# Editing a minibinder against a Planctomycetota protein phosphatase

Target, a protein phosphatase from Planctomycetota (possibly one domain of it): MREIEPGRLWIGNSGDLQDPARWLPLNVEAVVELADSEPAAHLPRHLIHCRFPLADGGENPDWLIRIAAQTVADLIRDRIPTLVACAWGMSRSLVTVATGLALVRRSSIRQELLSLTATGPADVSPALVAQFQAVCERA

Starting design, a 79-residue minibinder: SRERLIRLLRNQIRYVTEMLEFLEAGEDAEFIVQLFQGMMNQLPVQADEDEEIPTDAESLMRFLRRFRRRVVRALRRVQ

Predicted complex (target, then binder):
């Protein structure tokens, strides 16, 4: 689990979702769950819990990408302490968080993603990046 | 663990294949170089330290095809 914005934004993996003791003390208020094949997490009822079942590649429907990215952008914009997680925390979470940051900052998804890859483990699907750009960046 | 290593190696092969497809479609080689370099230190198979990563699309594709063969060989050793 890694901190992207101090006290406000974290990226994690399925192990973090299965062990809330790792992040509940951080006052996380929202959890965005992105894996399409992992068992659903069972979280305390007081949390905002969003689940967008993204595949790790270019085969996701455009509407699913849009709603996932916009939800993360809205949480970032409203300064809600948010954990975004997929299976490994190395592809889907990175791309979705990079896209949410780009929407809020009016910046490039590629630039935000490259900054995130410098913060820790990354193994990012290029096809996933291309699809998020096509759906969420204005030409 | 052995299962984690196999998953990482399979993902490396898939993602390098996607990078090759990106380049074959005429997309920006600079982005692929930056993405590849940013992930290098976290992956089980890495480029050699003295190996220069080409920045033009044709040379980069040849480099990535060689690199993919190295990853395929590494996967076979673990299986």

The site comprised a target loop running from G120 to S125, the helical stretches on either side (R110 to A118 and P126 to Q133), and nearby D56. Binder helix 1 presented R14, Y15, E18 and M19 to it, while R4 and R7 lay against target W88. Helix 2 contributed F31, Q34, L35, M39 and Q42, followed by loop residue L43.

All structures and binding effects here were computed, not measured, however plausible they look. Every edit was made to the binder, on the running best at the time.

## Candidate 1: E18I

For the E18I variant, predicted binding deteriorated sharply. In helix 1, E18 had hydrogen-bonded to target S125 and the backbone of A127 while resting against P126 and A127. An isoleucine side chain cannot form hydrogen bonds, and the variant could not be placed reliably on the target. The starting design remained the running best.

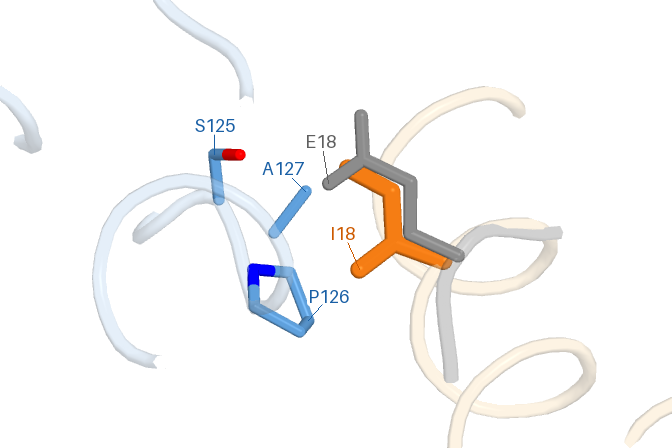
E18I overlaid on the earlier design's pose near target S125, P126 and A127, with the old side chain gray, the new one orange and target residues blue. Throughout, dashed lines are the polar contacts of just the one model drawn; the description keeps to bonds found in a majority of the models.

## Candidate 2: R4V

R4V was predicted to be binding-neutral. Near the start of helix 1, arginine had leaned on target W88, and valine did too. This contact apparently needed neither length nor charge. The edit was not kept.

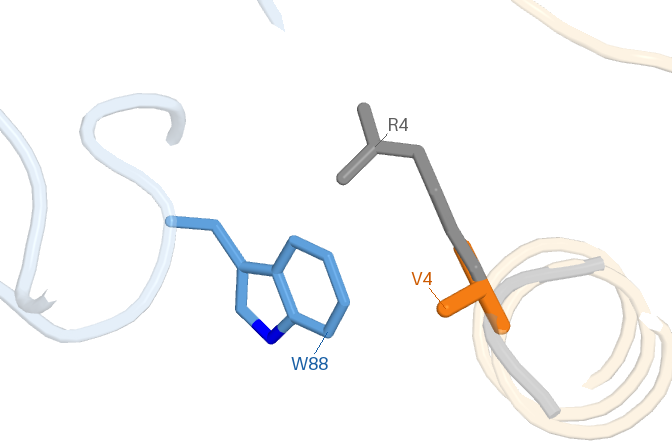
R4V beside target W88.

## Candidate 3: E18Y

The affinity prediction for E18Y came back far lower. Tyrosine offered a hydroxyl, but on a long, rigid ring that was probably ill placed to reproduce glutamate's bonds to target S125 and A127. No dependable binding pose emerged, and E18 stayed.

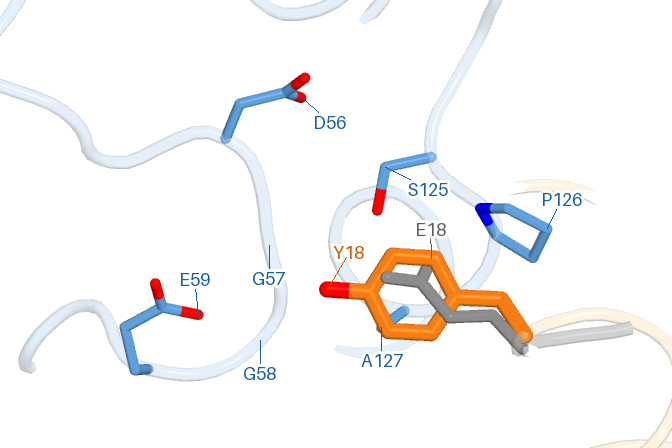
E18Y overlaid on the earlier design's pose, with target D56, E59 and S125 to A127.

## Candidate 4: Q34W

Set against the running best, Q34W was inferior in predicted binding. Q34, in helix 2, had lain against target L114. Tryptophan might seem a natural partner for leucine, but the variant's placement was uncertain, leaving no new contacts to interpret. It was dropped.

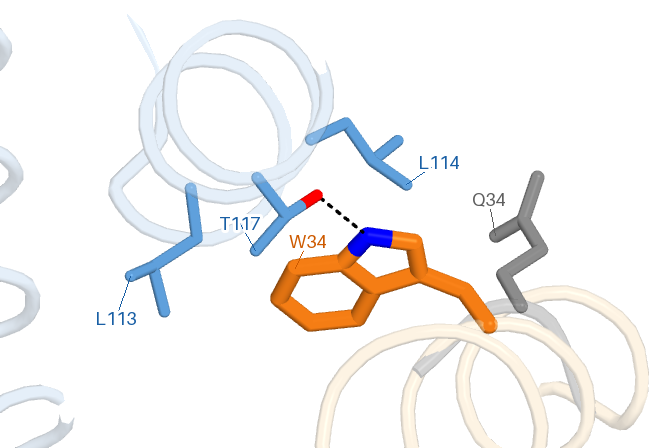
Q34W near target L113, L114 and T117.

## Candidate 5: Y15R

With Y15R, binding probably improved by a wide margin. The helix 1 tyrosine had hydrogen-bonded to target D56 and the D123 backbone, and lay along D123 to P126. Arginine kept the backbone bond and the contact with D123 to S125, gave up P126, and formed salt bridges with both D56 and D123. A positive group between these acidic side chains was the likely source of the gain.

Elsewhere, binder N11 gained a hydrogen bond to D123, E18 settled against S125, and I32 reached P126. Binder M19 left P126, and M39 left A122 and V124. The Y15R design became the running best.

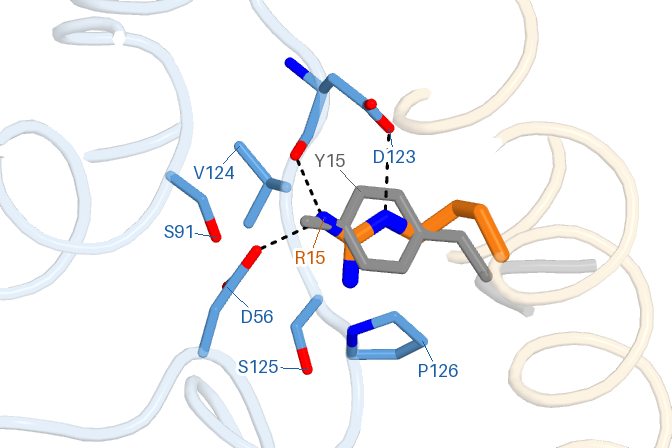
Y15R among target D56, S91 and D123 to P126.

## Candidate 6: L35F

L35F was a large predicted loss for binding. The helix 2 leucine had nestled against target V124 and P126. Phenylalanine was still hydrophobic but may have been too bulky for that space, and the complex could not be modelled with confidence. L35 was retained.

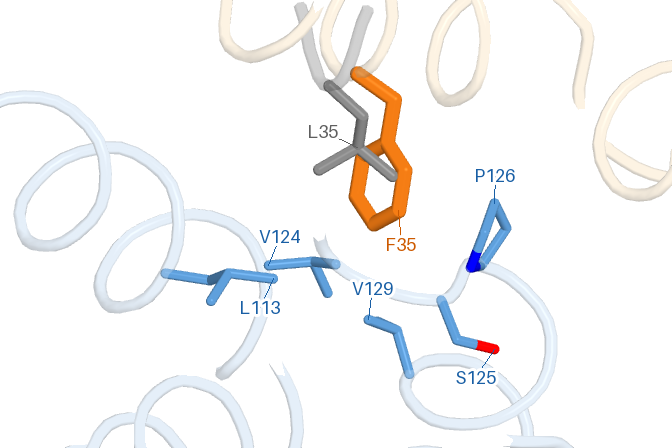
L35F near target L113, V124, P126 and V129.

## Candidate 7: R14Q

Predicted affinity went down for R14Q. From helix 1, R14 had made a salt bridge with target D56 and a hydrogen bond to its backbone. The shorter, neutral glutamine held no lasting target contact, and binder E18 also lost its packing against S125. This acidic patch seemed to favor a second positive side chain alongside R15, so R14 stayed.

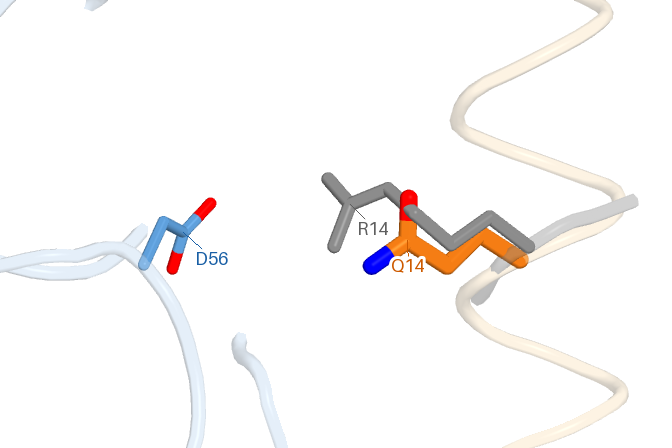
R14Q beside target D56.

## Candidate 8: L35N

Compared with the running best, L35N was predicted to bind far more weakly. Asparagine put a polar amide where leucine had met the nonpolar side chains of target V124 and P126, and no trustworthy pose resulted. Together with L35F, this suggested that the position needed both leucine's shape and its hydrophobicity. The edit was discarded.

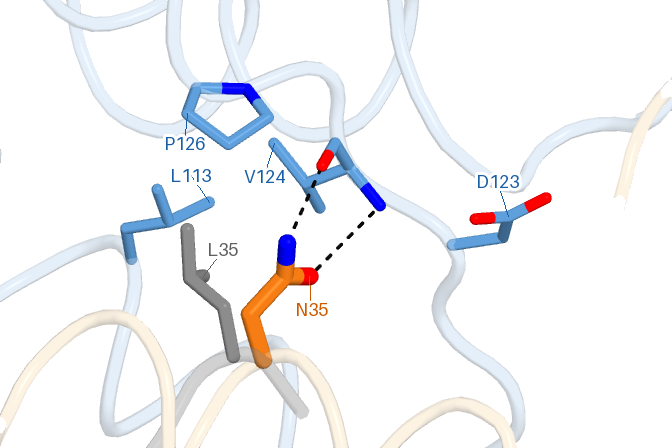
L35N near target L113, D123, V124 and P126.

## Candidate 9: Q34V

For the Q34V variant, binding probably weakened. Valine still touched target L114, as glutamine had. Binder M39 gained a backbone-to-backbone hydrogen bond with target A122, while E18 lost its packing against S125. These small shifts did not clearly explain the decline. Q34 was kept.

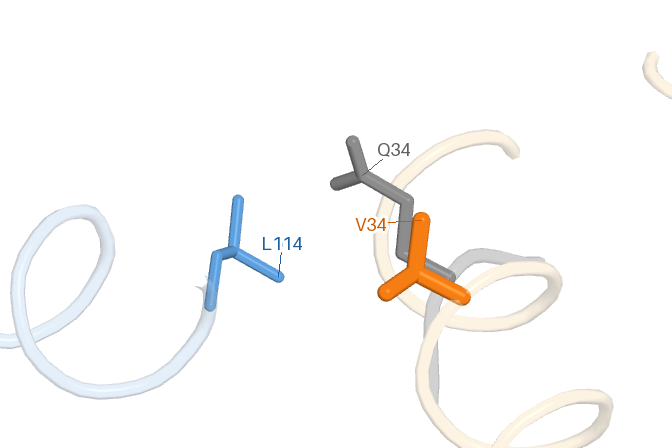
Q34V beside target L114.

## Candidate 10: E18K

E18K was a major loss for modelled binding. Lysine reversed the charge and replaced a hydrogen-bond acceptor with a donor. Glutamate's partners, target S125 and the A127 backbone, lay at the start of a helix, where exposed backbone NH groups generally favor a negative side chain. The variant found no convincing pose and was dropped.

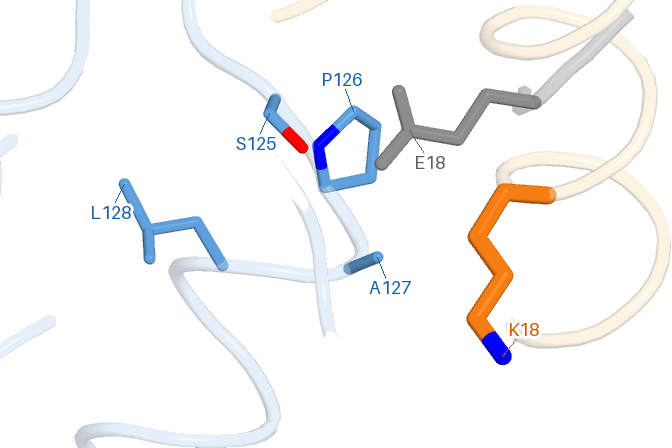
E18K near target S125 to L128.

## Candidate 11: E18F

The affinity estimate for E18F fell steeply. A phenyl ring could in principle cover target P126, but it offered no replacement for the hydrogen bonds to S125 and A127. Its binding position was left unresolved, and the running best was unchanged.

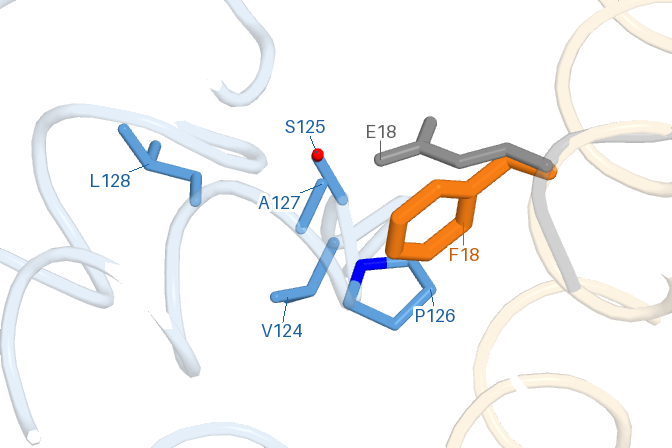
E18F overlaid on the earlier design's pose, with target V124 to L128.

## Candidate 12: R15F

Against the running best, R15F was far inferior in computed binding. Phenylalanine could supply neither the salt bridges to target D56 and D123 nor the bond to the D123 backbone, and the variant did not dock reliably. It lacked even the hydroxyl of the original tyrosine, suggesting that this site wanted hydrogen-bond donors, ideally charged ones. R15 stayed.

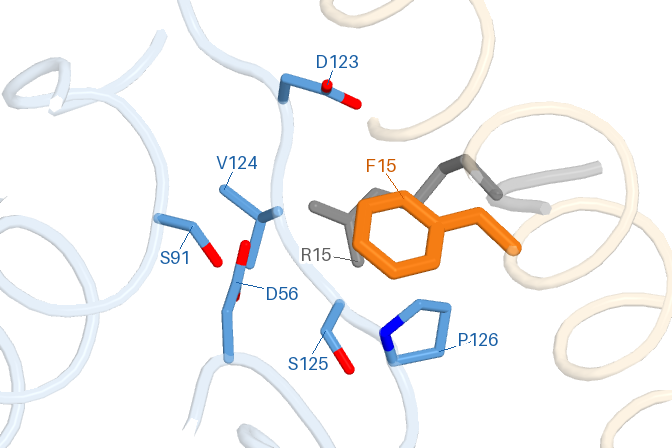
R15F among target D56, S91 and D123 to P126.

## Candidate 13: E18P

With E18P, expected binding deteriorated greatly. Proline only grazed target P126 and A127 and made none of glutamate's hydrogen bonds. Binder M19 regained P126, but I32 lost it, and a salt bridge between binder D28 and target R110 disappeared. Proline may also have strained helix 1, although the missing carboxylate was the feature shared with the other replacements. The edit was not kept.

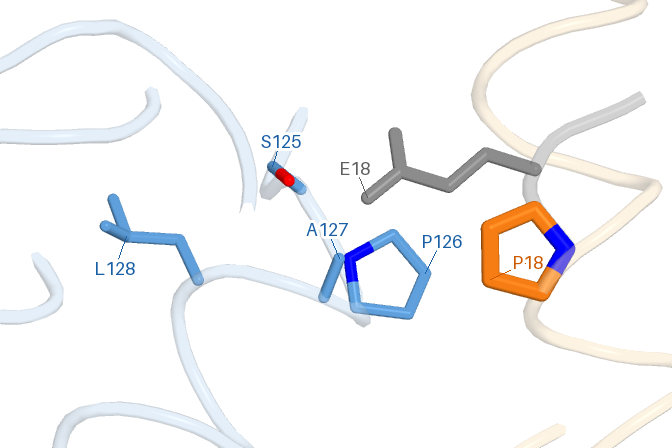
E18P near target S125 to L128.

## Candidate 14: Q34F

Q34F was a predicted loss for binding. The ring kept the contact with target L114 and extended to T117, but binder F31 lost its own contact with L114. Since tryptophan, valine and phenylalanine had all fared worse, a flexible polar side chain may have suited this position better than a hydrophobic one. Glutamine remained.

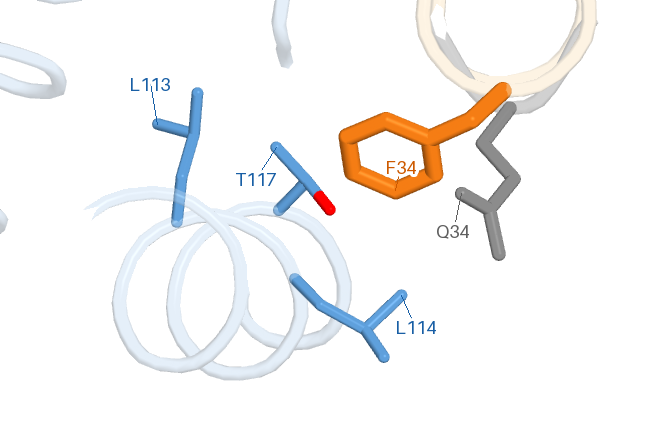
Q34F near target L113, L114 and T117.

## Candidate 15: E18W

Predicted affinity for E18W was down by a large margin. The bulky indole had no acceptor to stand in for glutamate at target S125 and A127, and the modelling gave no credible arrangement of the complex. E18 was again retained.

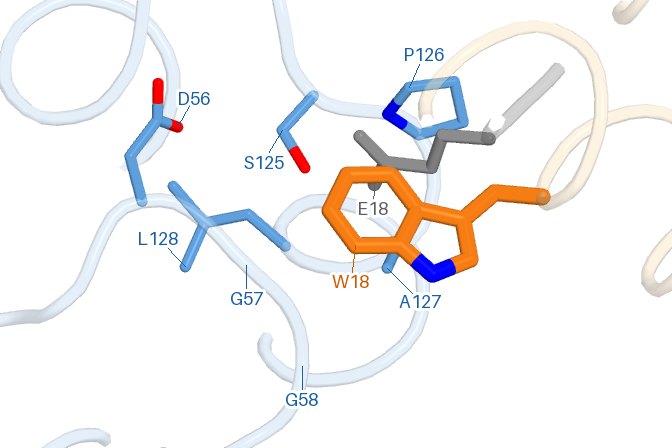
E18W near target D56 to G58 and S125 to L128.

## Candidate 16: G38N

Set beside the running best, G38N was far superior in predicted binding. Glycine, in helix 2, had only brushed target A122. Asparagine hydrogen-bonded to T117 and the L114 backbone and fitted against T117 and A118. It appeared to fill unused space with an amide short enough to engage the polar groups of that target helix.

The surrounding contacts shifted too. Binder F22 reached target R110, and M39 recovered A122 and V124. The D28 salt bridge to R110 was lost, as were the contacts of I32 with P126 and L35 with V124. G38N joined Y15R in the running best.

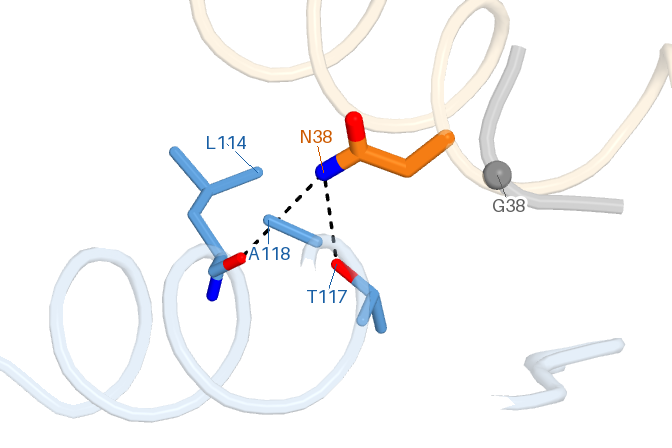
G38N beside target L114, T117 and A118.

## Candidate 17: F22A

For the F22A variant, binding probably declined. The helix 1 phenylalanine had spanned target R110, P126 and A130, whereas alanine scarcely reached P126. Binder D28 regained its salt bridge to R110, and L35 met V124 and P126. However, E18 lost its hydrogen bond and packing with A127, and N38 lost its bond to the L114 backbone. The ring may therefore have helped seat both helices. F22 was kept.

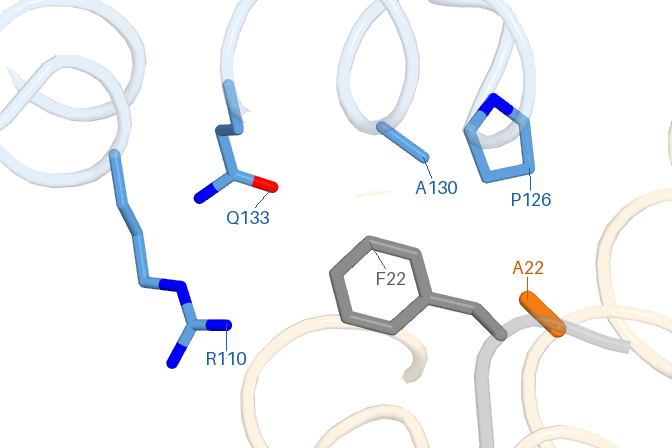
F22A near target R110, P126, A130 and Q133.

## Candidate 18: D28N

D28N was binding-neutral in the prediction. This residue, in the loop between helices 1 and 2, made only glancing contact with target R110 as either aspartate or asparagine. With its salt bridge already absent from the running best, removing the charge probably cost little. The edit was not adopted.

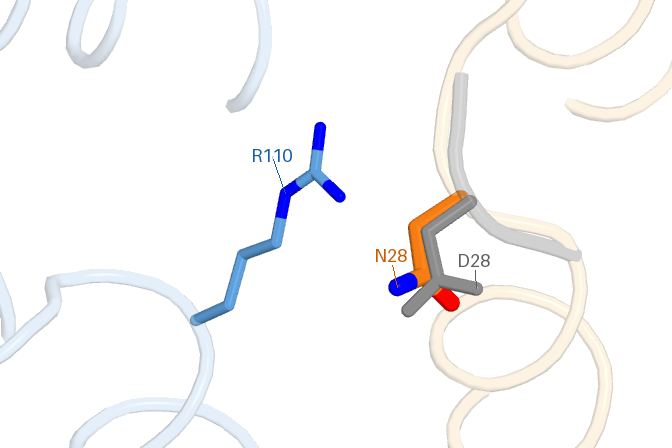
D28N near target R110.

## Candidate 19: R4H

Computed affinity stayed about level for R4H. By this stage R4 had no persistent contact with the target, and histidine made none either. As with R4V, the result suggested a peripheral position. The running best was unchanged.

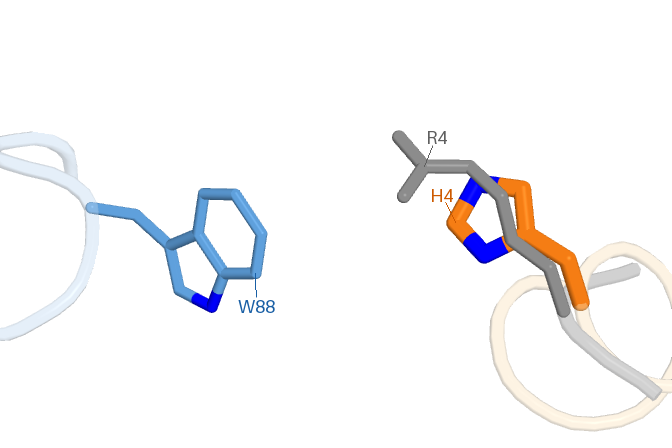
R4H near target W88.

## The resulting design

The overall best carried Y15R and G38N. It was predicted to bind far better than the starting design, with a confidently modelled interface.

Final sequence: SRERLIRLLRNQIRRVTEMLEFLEAGEDAEFIVQLFQNMMNQLPVQADEDEEIPTDAESLMRFLRRFRRRVVRALRRVQ

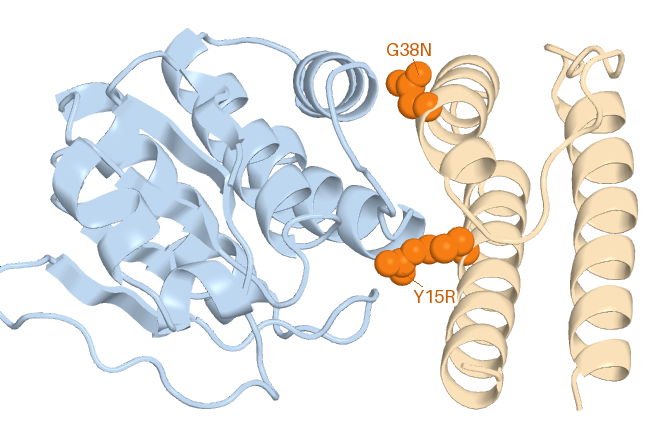
The whole final complex, with the target pale blue, the binder pale orange and the side chains that differ from the start as orange spheres.

## What this target wants from a binder

The predictions favored well-matched polar groups at binder positions 15, 18 and 38. At 15, arginine bridged target D56 and D123 and outperformed both aromatic residues. At 18, glutamate bonded to S125 and the A127 backbone, and every replacement tried was far worse. At 38, asparagine engaged T117 and the L114 backbone, which glycine had not.

Around these, the models favored a large hydrophobic side chain at 22, covering target R110, P126 and A130, and glutamine at 34 beside L114. They also preferred arginine at 14 and leucine at 35, though both were tested before G38N and neither was among the final design's main contacts. Binder N11, E27, F31, M39, Q42 and L43 completed the interface but were never edited, so their preferences remained unknown. Positions 4 and 28 tolerated the edits tried.

The predictions argued against removing the charge at 14, 15 or 18, shrinking 22, making 34 hydrophobic, or making 35 bulkier or polar. They gave no support to adding aromatic bulk simply to cover more of the target.